Minibinder Mutations against a Four Helix Bundle Protein

The target is a four helix bundle protein from Eubacteriales; the sequence shown may be one domain of it.

Target sequence: MADSVLREKSKDFAKQIVLLCRNMKQEHRESVLTNQLLRSGTSIGANIHEAQYAQGTKDFISKFEISLKEVYETEYWLELLFETGYIDEQTYKPIQNDCGAIRRMLISSIKTMKEKSE

Starting binder sequence: MSSAEELDKMIEDFEERMDKAFKKLAKAVKAFKNGDGEGLKEIEEIIEEMEGIPENFVEQLEEQRREEEEQ

Every structure and every binding outcome described here is computed, and none has been measured.

1. Give a verdict on P54S, a mutation in helix 2 of the binder: tighter, looser, or same binding as the parent, meaning the best design so far? Much tighter, by prediction. In the parent, the binder's P54 rests against K69 and E73 of the target. S54 keeps both contacts and adds a hydrogen bond to E73. The likely reason is that serine's hydroxyl can bond with an acidic side chain, while proline's side chain offers only carbon. Contacts also shift in helix 1: binder residues E15 and D19 gain hydrogen bonds to the target's Y76, while A21 and F22 lose theirs. S54 is carried forward into the new parent.

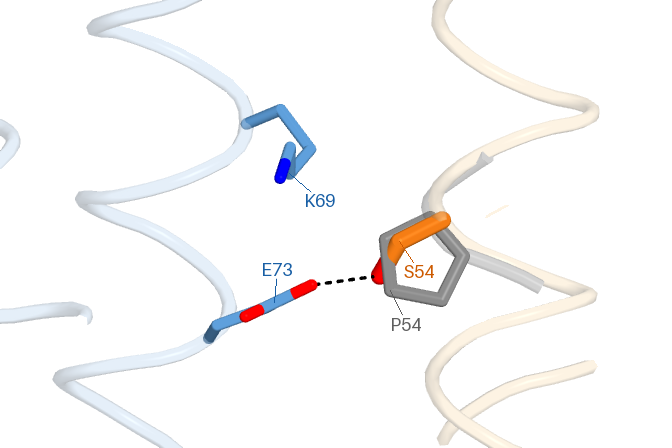
Close-up of P54S, with the old side chain in gray, the new one in orange, and target residues K69 and E73 in blue. Throughout, dashed lines are the polar contacts of just the one model drawn; only those that persist from model to model count as bonds in the text.

2. Suppose L7P were introduced into helix 1 of the binder. What would happen to its binding? It would probably weaken a great deal. In the parent, the binder's L7 sits against I110 and K111 of the target; P7 keeps no steady contact with the target at all. The loss spreads to the binder's S3, which gives up its contact with K114 and both of its hydrogen bonds to E118. A new hydrogen bond from S54 to the target's K69 does not make up for this. Proline tends to disrupt a helix when placed within one, which may be why the damage reaches beyond position 7. The parent stays.

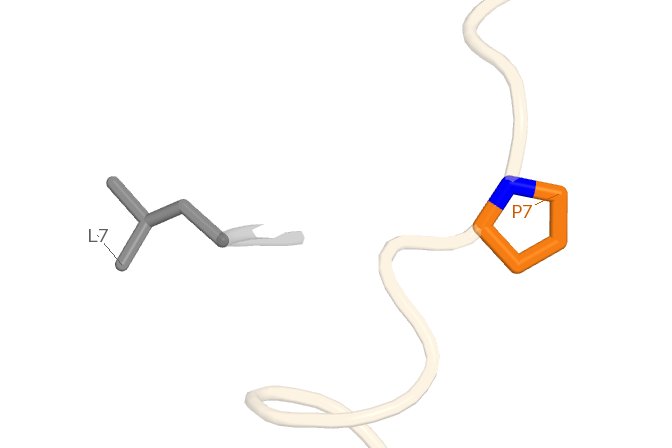
Close-up of L7P, with the old binder laid onto the new pose and no target residue close enough to be drawn.

3. Is it correct to say that the F22H variant, changed in helix 1, outperforms the parent in binding the target? Incorrect; it is predicted to underperform badly. F22 of the binder lies against four target residues: Y76, E79, L80 and E83. H22 still touches the first three and forms a hydrogen bond to E83, so this candidate gains a polar contact and still falls far behind. Histidine is aromatic too, but smaller and more polar than phenylalanine, and that probably suits the greasy part of this surface less well. The parent keeps F22.

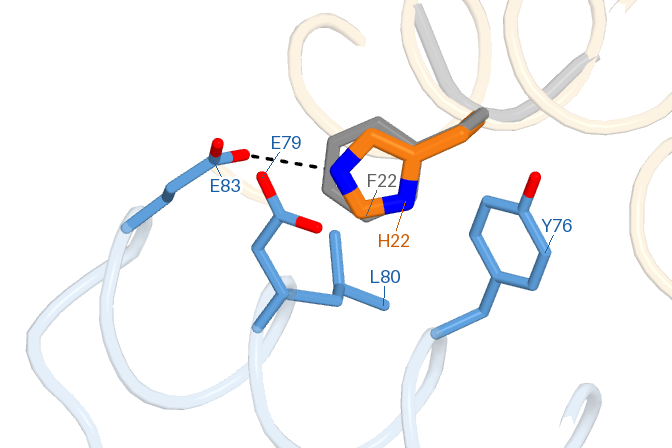
Close-up of F22H, with target residues Y76, E79, L80 and E83.

4. Would the R65W variant, altered in helix 2 of the binder, bind the target weaker than the parent, or stronger? Weaker, most likely, and by a wide margin. The parent's R65 touches the target's S62 and forms a salt bridge with its E65. W65 instead lies against K58 and K114 of the target, and the binder's E62 picks up a hydrogen bond to S62. Tryptophan gains contact area but carries no charge, so it cannot replace the salt bridge; that loss is the likeliest explanation. R65 remains in the parent.

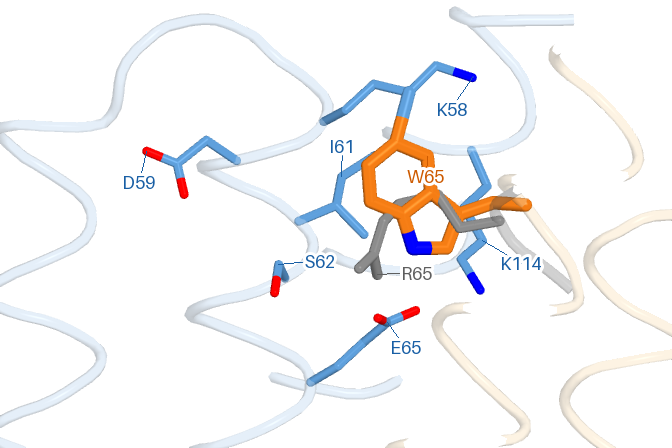
Close-up of R65W, with target residues K58, D59, I61, S62, E65 and K114.

5. Suppose someone swapped in R65Y at that same helix 2 position. Would that be an upgrade for binding? No, a large downgrade, according to the model. Y65 packs against K58 and I61 of the target, while the contact with S62 and the salt bridge with E65 both disappear. Nearby, the binder's S54 no longer touches E73, and its E69 no longer packs against K58. As with tryptophan, an uncharged aromatic ring takes the place of a positive charge facing an acidic target residue, which probably accounts for much of the drop. The parent is unchanged.

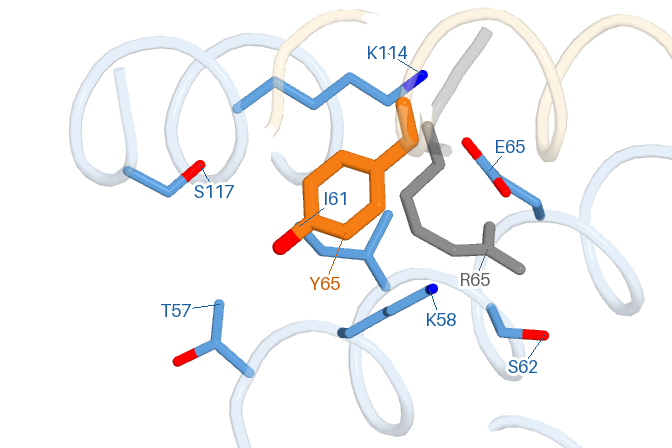
Close-up of R65Y, with target residues T57, K58, I61, S62, E65, K114 and S117.

6. State whether S3M, near the start of the binder's helix 1, is favourable or unfavourable for binding. Neither; it looks neutral in the prediction. S3 in the parent touches the target's K114 and reaches E118 twice, once through its backbone and once through its side chain. M3 keeps the K114 contact and the backbone hydrogen bond, gives up the side chain's hydrogen bond, and packs against E118 instead. Methionine has no hydroxyl, so that loss is expected. Its small effect suggests the bond contributes little, or that the new packing offsets it. With no gain to carry forward, S3 stays.

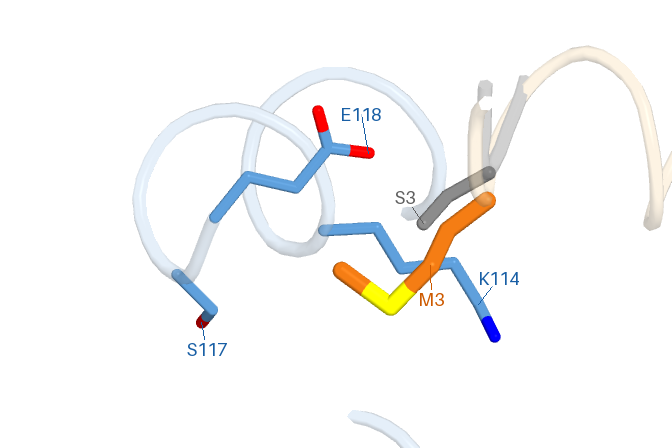
Close-up of S3M, with target residues K114, S117 and E118.

7. Give a verdict on S54Q, in helix 2 of the binder: tighter, looser, or same binding? Much looser, the model predicts. Q54 still lies against K69 and E73 of the target, just as S54 does, but the hydrogen bond to E73 is gone. Glutamine is polar and could form such a bond in principle, yet none appears in this pose. Its longer side chain may simply fit less well here than the compact serine. The parent retains S54.

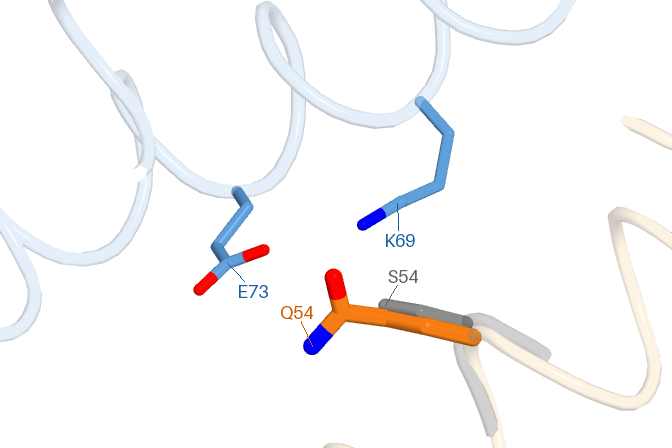
Close-up of S54Q, with target residues K69 and E73.

8. Suppose F22M were introduced into helix 1 of the binder. What would happen to its binding? It would probably weaken severely. M22 holds on to Y76 and L80 of the target but loses F22's contacts with E79 and E83. Farther away, the binder's S54 stops touching E73. Methionine is nonpolar, like phenylalanine, so greasiness alone does not seem to be enough; the broad aromatic ring probably covers this patch better than a slim, flexible chain. F22 stays in the parent.

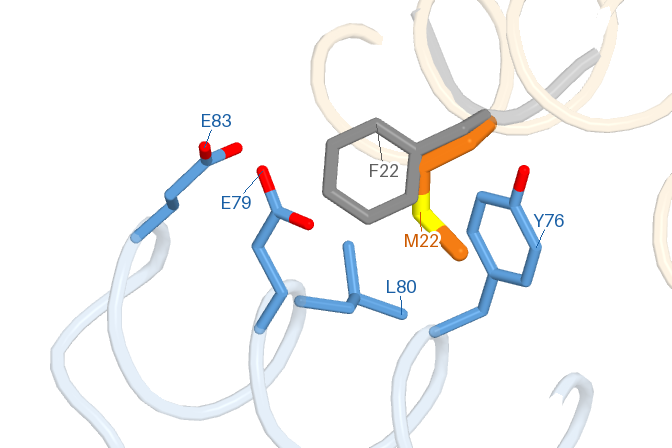
Close-up of F22M, with target residues Y76, E79, L80 and E83.

9. Is it correct to say that the L61Y variant, changed in helix 2, outperforms the parent in binding the target? Incorrect; it is predicted to do far worse. In the parent, the binder's L61 packs against E65 of the target. With Y61, the model does not settle on a trustworthy arrangement of the two proteins, so there are no new contacts to compare. Tyrosine is bulkier than leucine and adds a hydroxyl, and either change might be poorly accommodated, but the contacts cannot say which. The parent keeps L61.

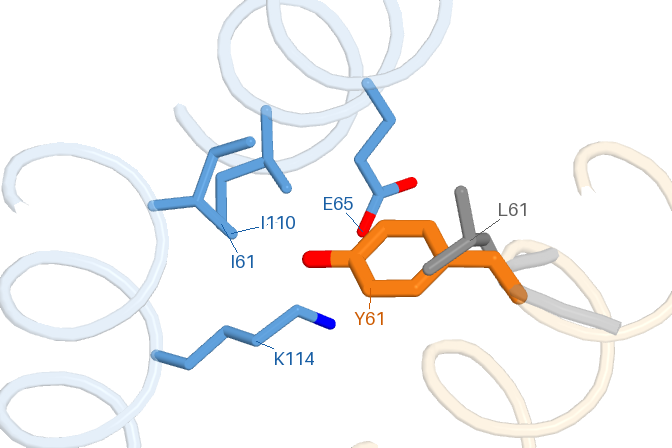
Close-up of L61Y, with the variant laid onto the earlier design's pose and target residues I61, E65, I110 and K114.

10. Would the F57Y variant, altered in helix 2 of the binder, bind the target weaker than the parent, or stronger? Weaker, most likely, and by a large amount. F57 lies against the target's K69 in the parent. For Y57 the prediction gives no reliable bound arrangement, so its contacts cannot be read. The mutation adds just one hydroxyl to the ring, which hints that extra polarity or length is unwelcome at this position, though the model does not show why. F57 is retained.

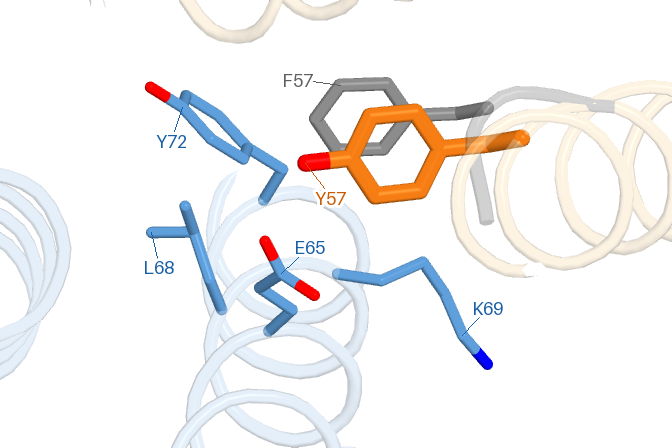
Close-up of F57Y, with target residues E65, L68, K69 and Y72.

11. Suppose someone swapped in E15G, in helix 1 of the binder. Would that be an upgrade for binding? No, a marked downgrade in the prediction. The parent's E15 packs against Y72 of the target, and its backbone forms a hydrogen bond to Y76. G15 keeps the backbone bond, but with no side chain it loses the contact with Y72. Other binder residues let go as well: L7 from K111, I11 from I107, and S54 from E73. Glycine also makes a helix more flexible, which may contribute to these scattered losses. The parent holds on to E15.

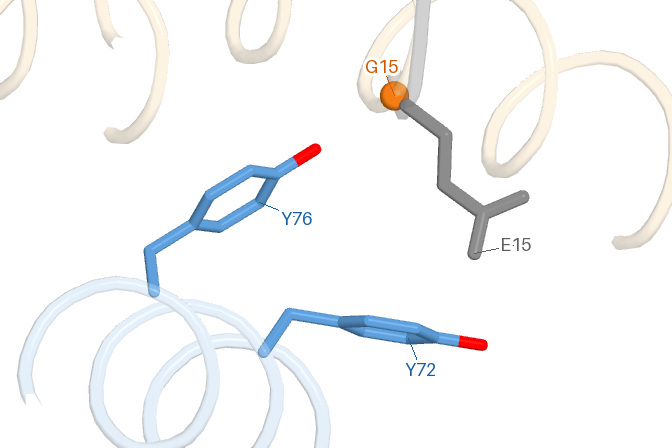
Close-up of E15G, with target residues Y72 and Y76.

12. State whether S3P, near the start of the binder's helix 1, is favourable or unfavourable for binding. Neither; the predicted binding is about the same. P3 touches K114 and E118 of the target, but both of S3's hydrogen bonds to E118, one from the backbone and one from the side chain, are gone. Losing the pair costs little here, so these bonds do not appear to be essential. A proline so close to the chain's beginning also has little helix before it to disturb, unlike one at position 7. The parent keeps S3.

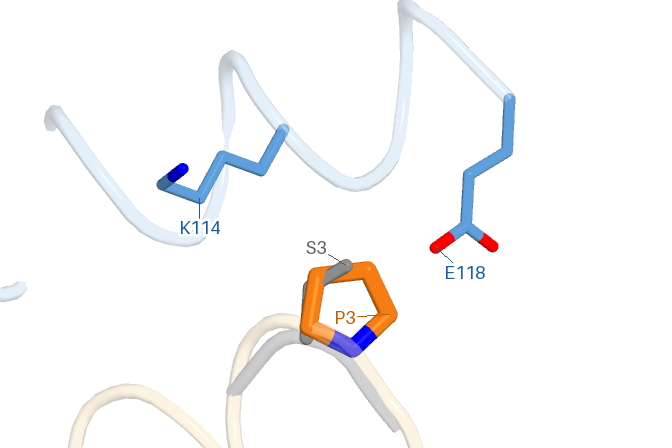
Close-up of S3P, with target residues K114 and E118.

13. Give a verdict on L25A, in helix 1 of the binder: tighter, looser, or same binding? Tighter, the model predicts. L25 in the parent packs against W77 and L80 of the target, while the smaller A25 touches only L80. Elsewhere, two binder residues in helix 2 gain contacts: I47 with the target's L33, and F57 with its L68. A plausible reading is that a smaller side chain at position 25 lets the rest of the interface settle more closely, though the contacts do not prove it. A25 joins S54 in the new parent.

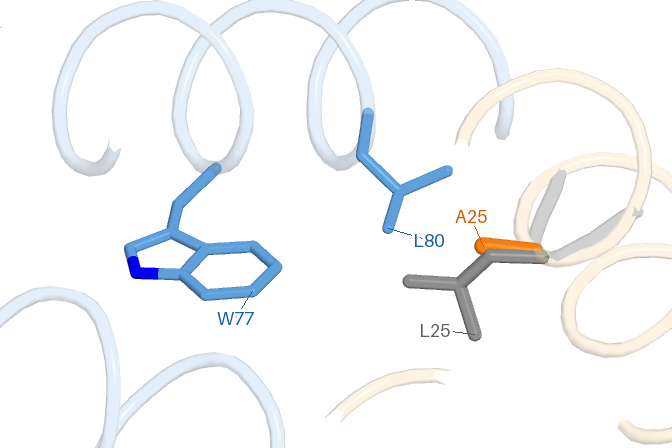
Close-up of L25A, with target residues W77 and L80.

14. Suppose F22I were introduced into helix 1 of the binder. What would happen to its binding? It would probably weaken greatly. Of the four target residues that F22 touches, I22 keeps only Y76, losing E79, L80 and E83. The binder's E15 trades its backbone hydrogen bond to Y76 for one to Y72, and R65 gains a hydrogen bond to S62. Meanwhile, M50 leaves Y76 and F57 leaves L68. Isoleucine is greasy but smaller than phenylalanine and not aromatic, so it likely covers too little of this surface. The parent still carries F22.

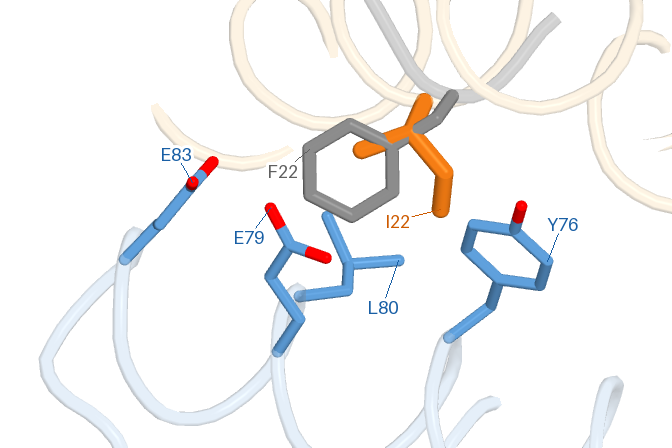
Close-up of F22I, with target residues Y76, E79, L80 and E83.

15. Is it correct to say that the L7R variant, changed in helix 1, outperforms the parent in binding the target? Incorrect; it is expected to fall far short. The parent's L7 packs against I110 and K111 of the target. With R7, no dependable bound arrangement emerges, so there are no contacts to weigh. The chemistry still offers a likely reason: arginine replaces a greasy side chain with a positive charge beside the target's lysine K111, and like charges repel. L7 stays.

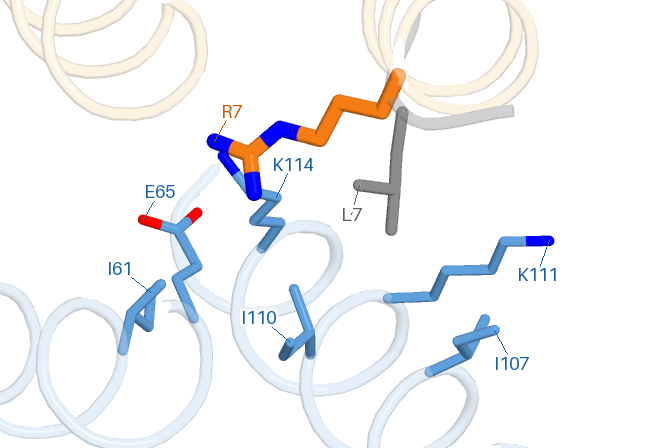
Close-up of L7R, with the variant laid onto the earlier design's pose and target residues I61, E65, I107, I110, K111 and K114.

16. Would the A25F variant, altered in helix 1 of the binder, bind the target weaker than the parent, or stronger? Weaker, most likely, and by a wide margin. A25 makes a modest contact with the target's L80. F25 leaves the model without a convincing bound arrangement, so its contacts cannot be described. Phenylalanine is far larger than alanine, and there may be no room for it here. That would fit the earlier prediction that trimming leucine to alanine at this position helps. The parent keeps A25.

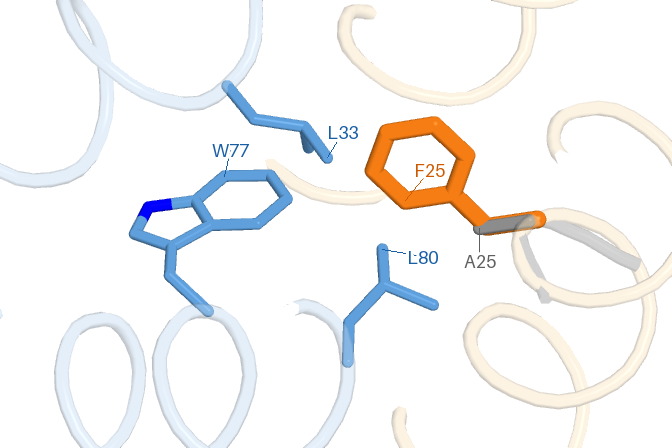
Close-up of A25F, with target residues L33, W77 and L80.

17. Suppose someone swapped in K33R, in helix 1 of the binder. Would that be an upgrade for binding? No, more of a wash, by prediction. K33's side chain forms a hydrogen bond to the backbone of the target's T84 and packs against Y86. R33 keeps both interactions and also bonds to the backbone of G85. Both side chains are long and positively charged, which probably explains why they are so nearly interchangeable; the additional bond brings no clear benefit. K33 remains.

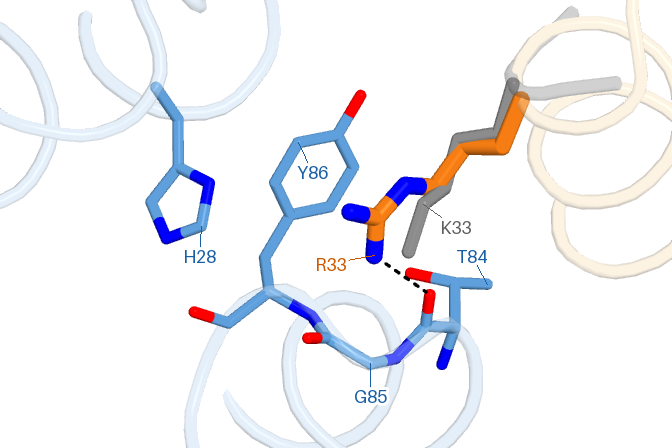
Close-up of K33R, with target residues H28, T84, G85 and Y86.

18. State whether E44N, in helix 2 of the binder, is favourable or unfavourable for binding. Neither; it looks neutral in the model. E44 packs against V32 of the target, and N44, which is shorter and uncharged, makes only a faint contact there. The binder's F57 also loses its touch on L68. Since binding is predicted to hold steady, the contact between E44 and V32 seems to contribute little. The parent is left as it was, with E44 in place.

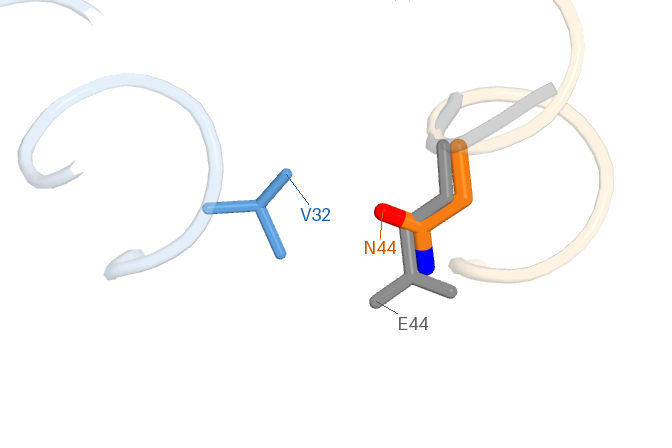
Close-up of E44N, with target residue V32.

The best design overall is therefore the parent that carries P54S and L25A together, and it is predicted to bind far better than the starting binder.

Final binder sequence: MSSAEELDKMIEDFEERMDKAFKKAAKAVKAFKNGDGEGLKEIEEIIEEMEGISENFVEQLEEQRREEEEQ

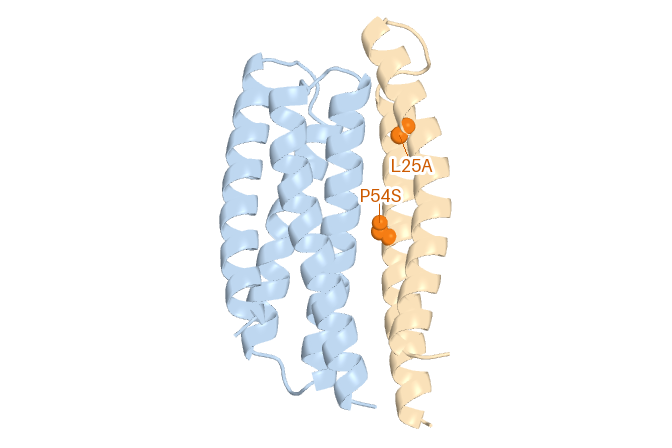
The whole final complex, with the target in pale blue, the binder in pale orange, and the side chains that differ from the start as orange spheres.

What this target wants from a binder

The predictions favor a two-helix binder that matches greasy side chains to the target's greasy surface and charged or polar ones to its charged rim. In helix 1, position 22 calls for phenylalanine, set against the target's Y76, E79, L80 and E83: histidine, methionine and isoleucine all fall far behind. Position 7 favors leucine beside I110 and K111, and both proline and arginine are costly there. Position 15 needs more than glycine, and glutamate serves well against Y72. Position 25 favors a small side chain: alanine is predicted to beat leucine, and phenylalanine does far worse than alanine. The alanine was tried only with S54 already present, so its benefit in other settings is unknown.

In helix 2, position 54 favors serine, with its hydrogen bond to the target's E73, over proline and glutamine. Position 65 favors arginine, whose positive charge pairs with E65; tryptophan and tyrosine lose that pairing. Positions 57 and 61 favor phenylalanine and leucine, and tyrosine is a poor replacement at either, for reasons the contacts leave open.

Other positions look forgiving. Serine, methionine and proline are predicted to perform alike at position 3, as are lysine and arginine at 33, and glutamate and asparagine at 44. The broader caution is that an added contact or hydrogen bond does not guarantee tighter predicted binding. The things to avoid are proline within helix 1, positive charge next to the target's lysines, bulk at position 25, and the loss of the aromatic ring at position 22.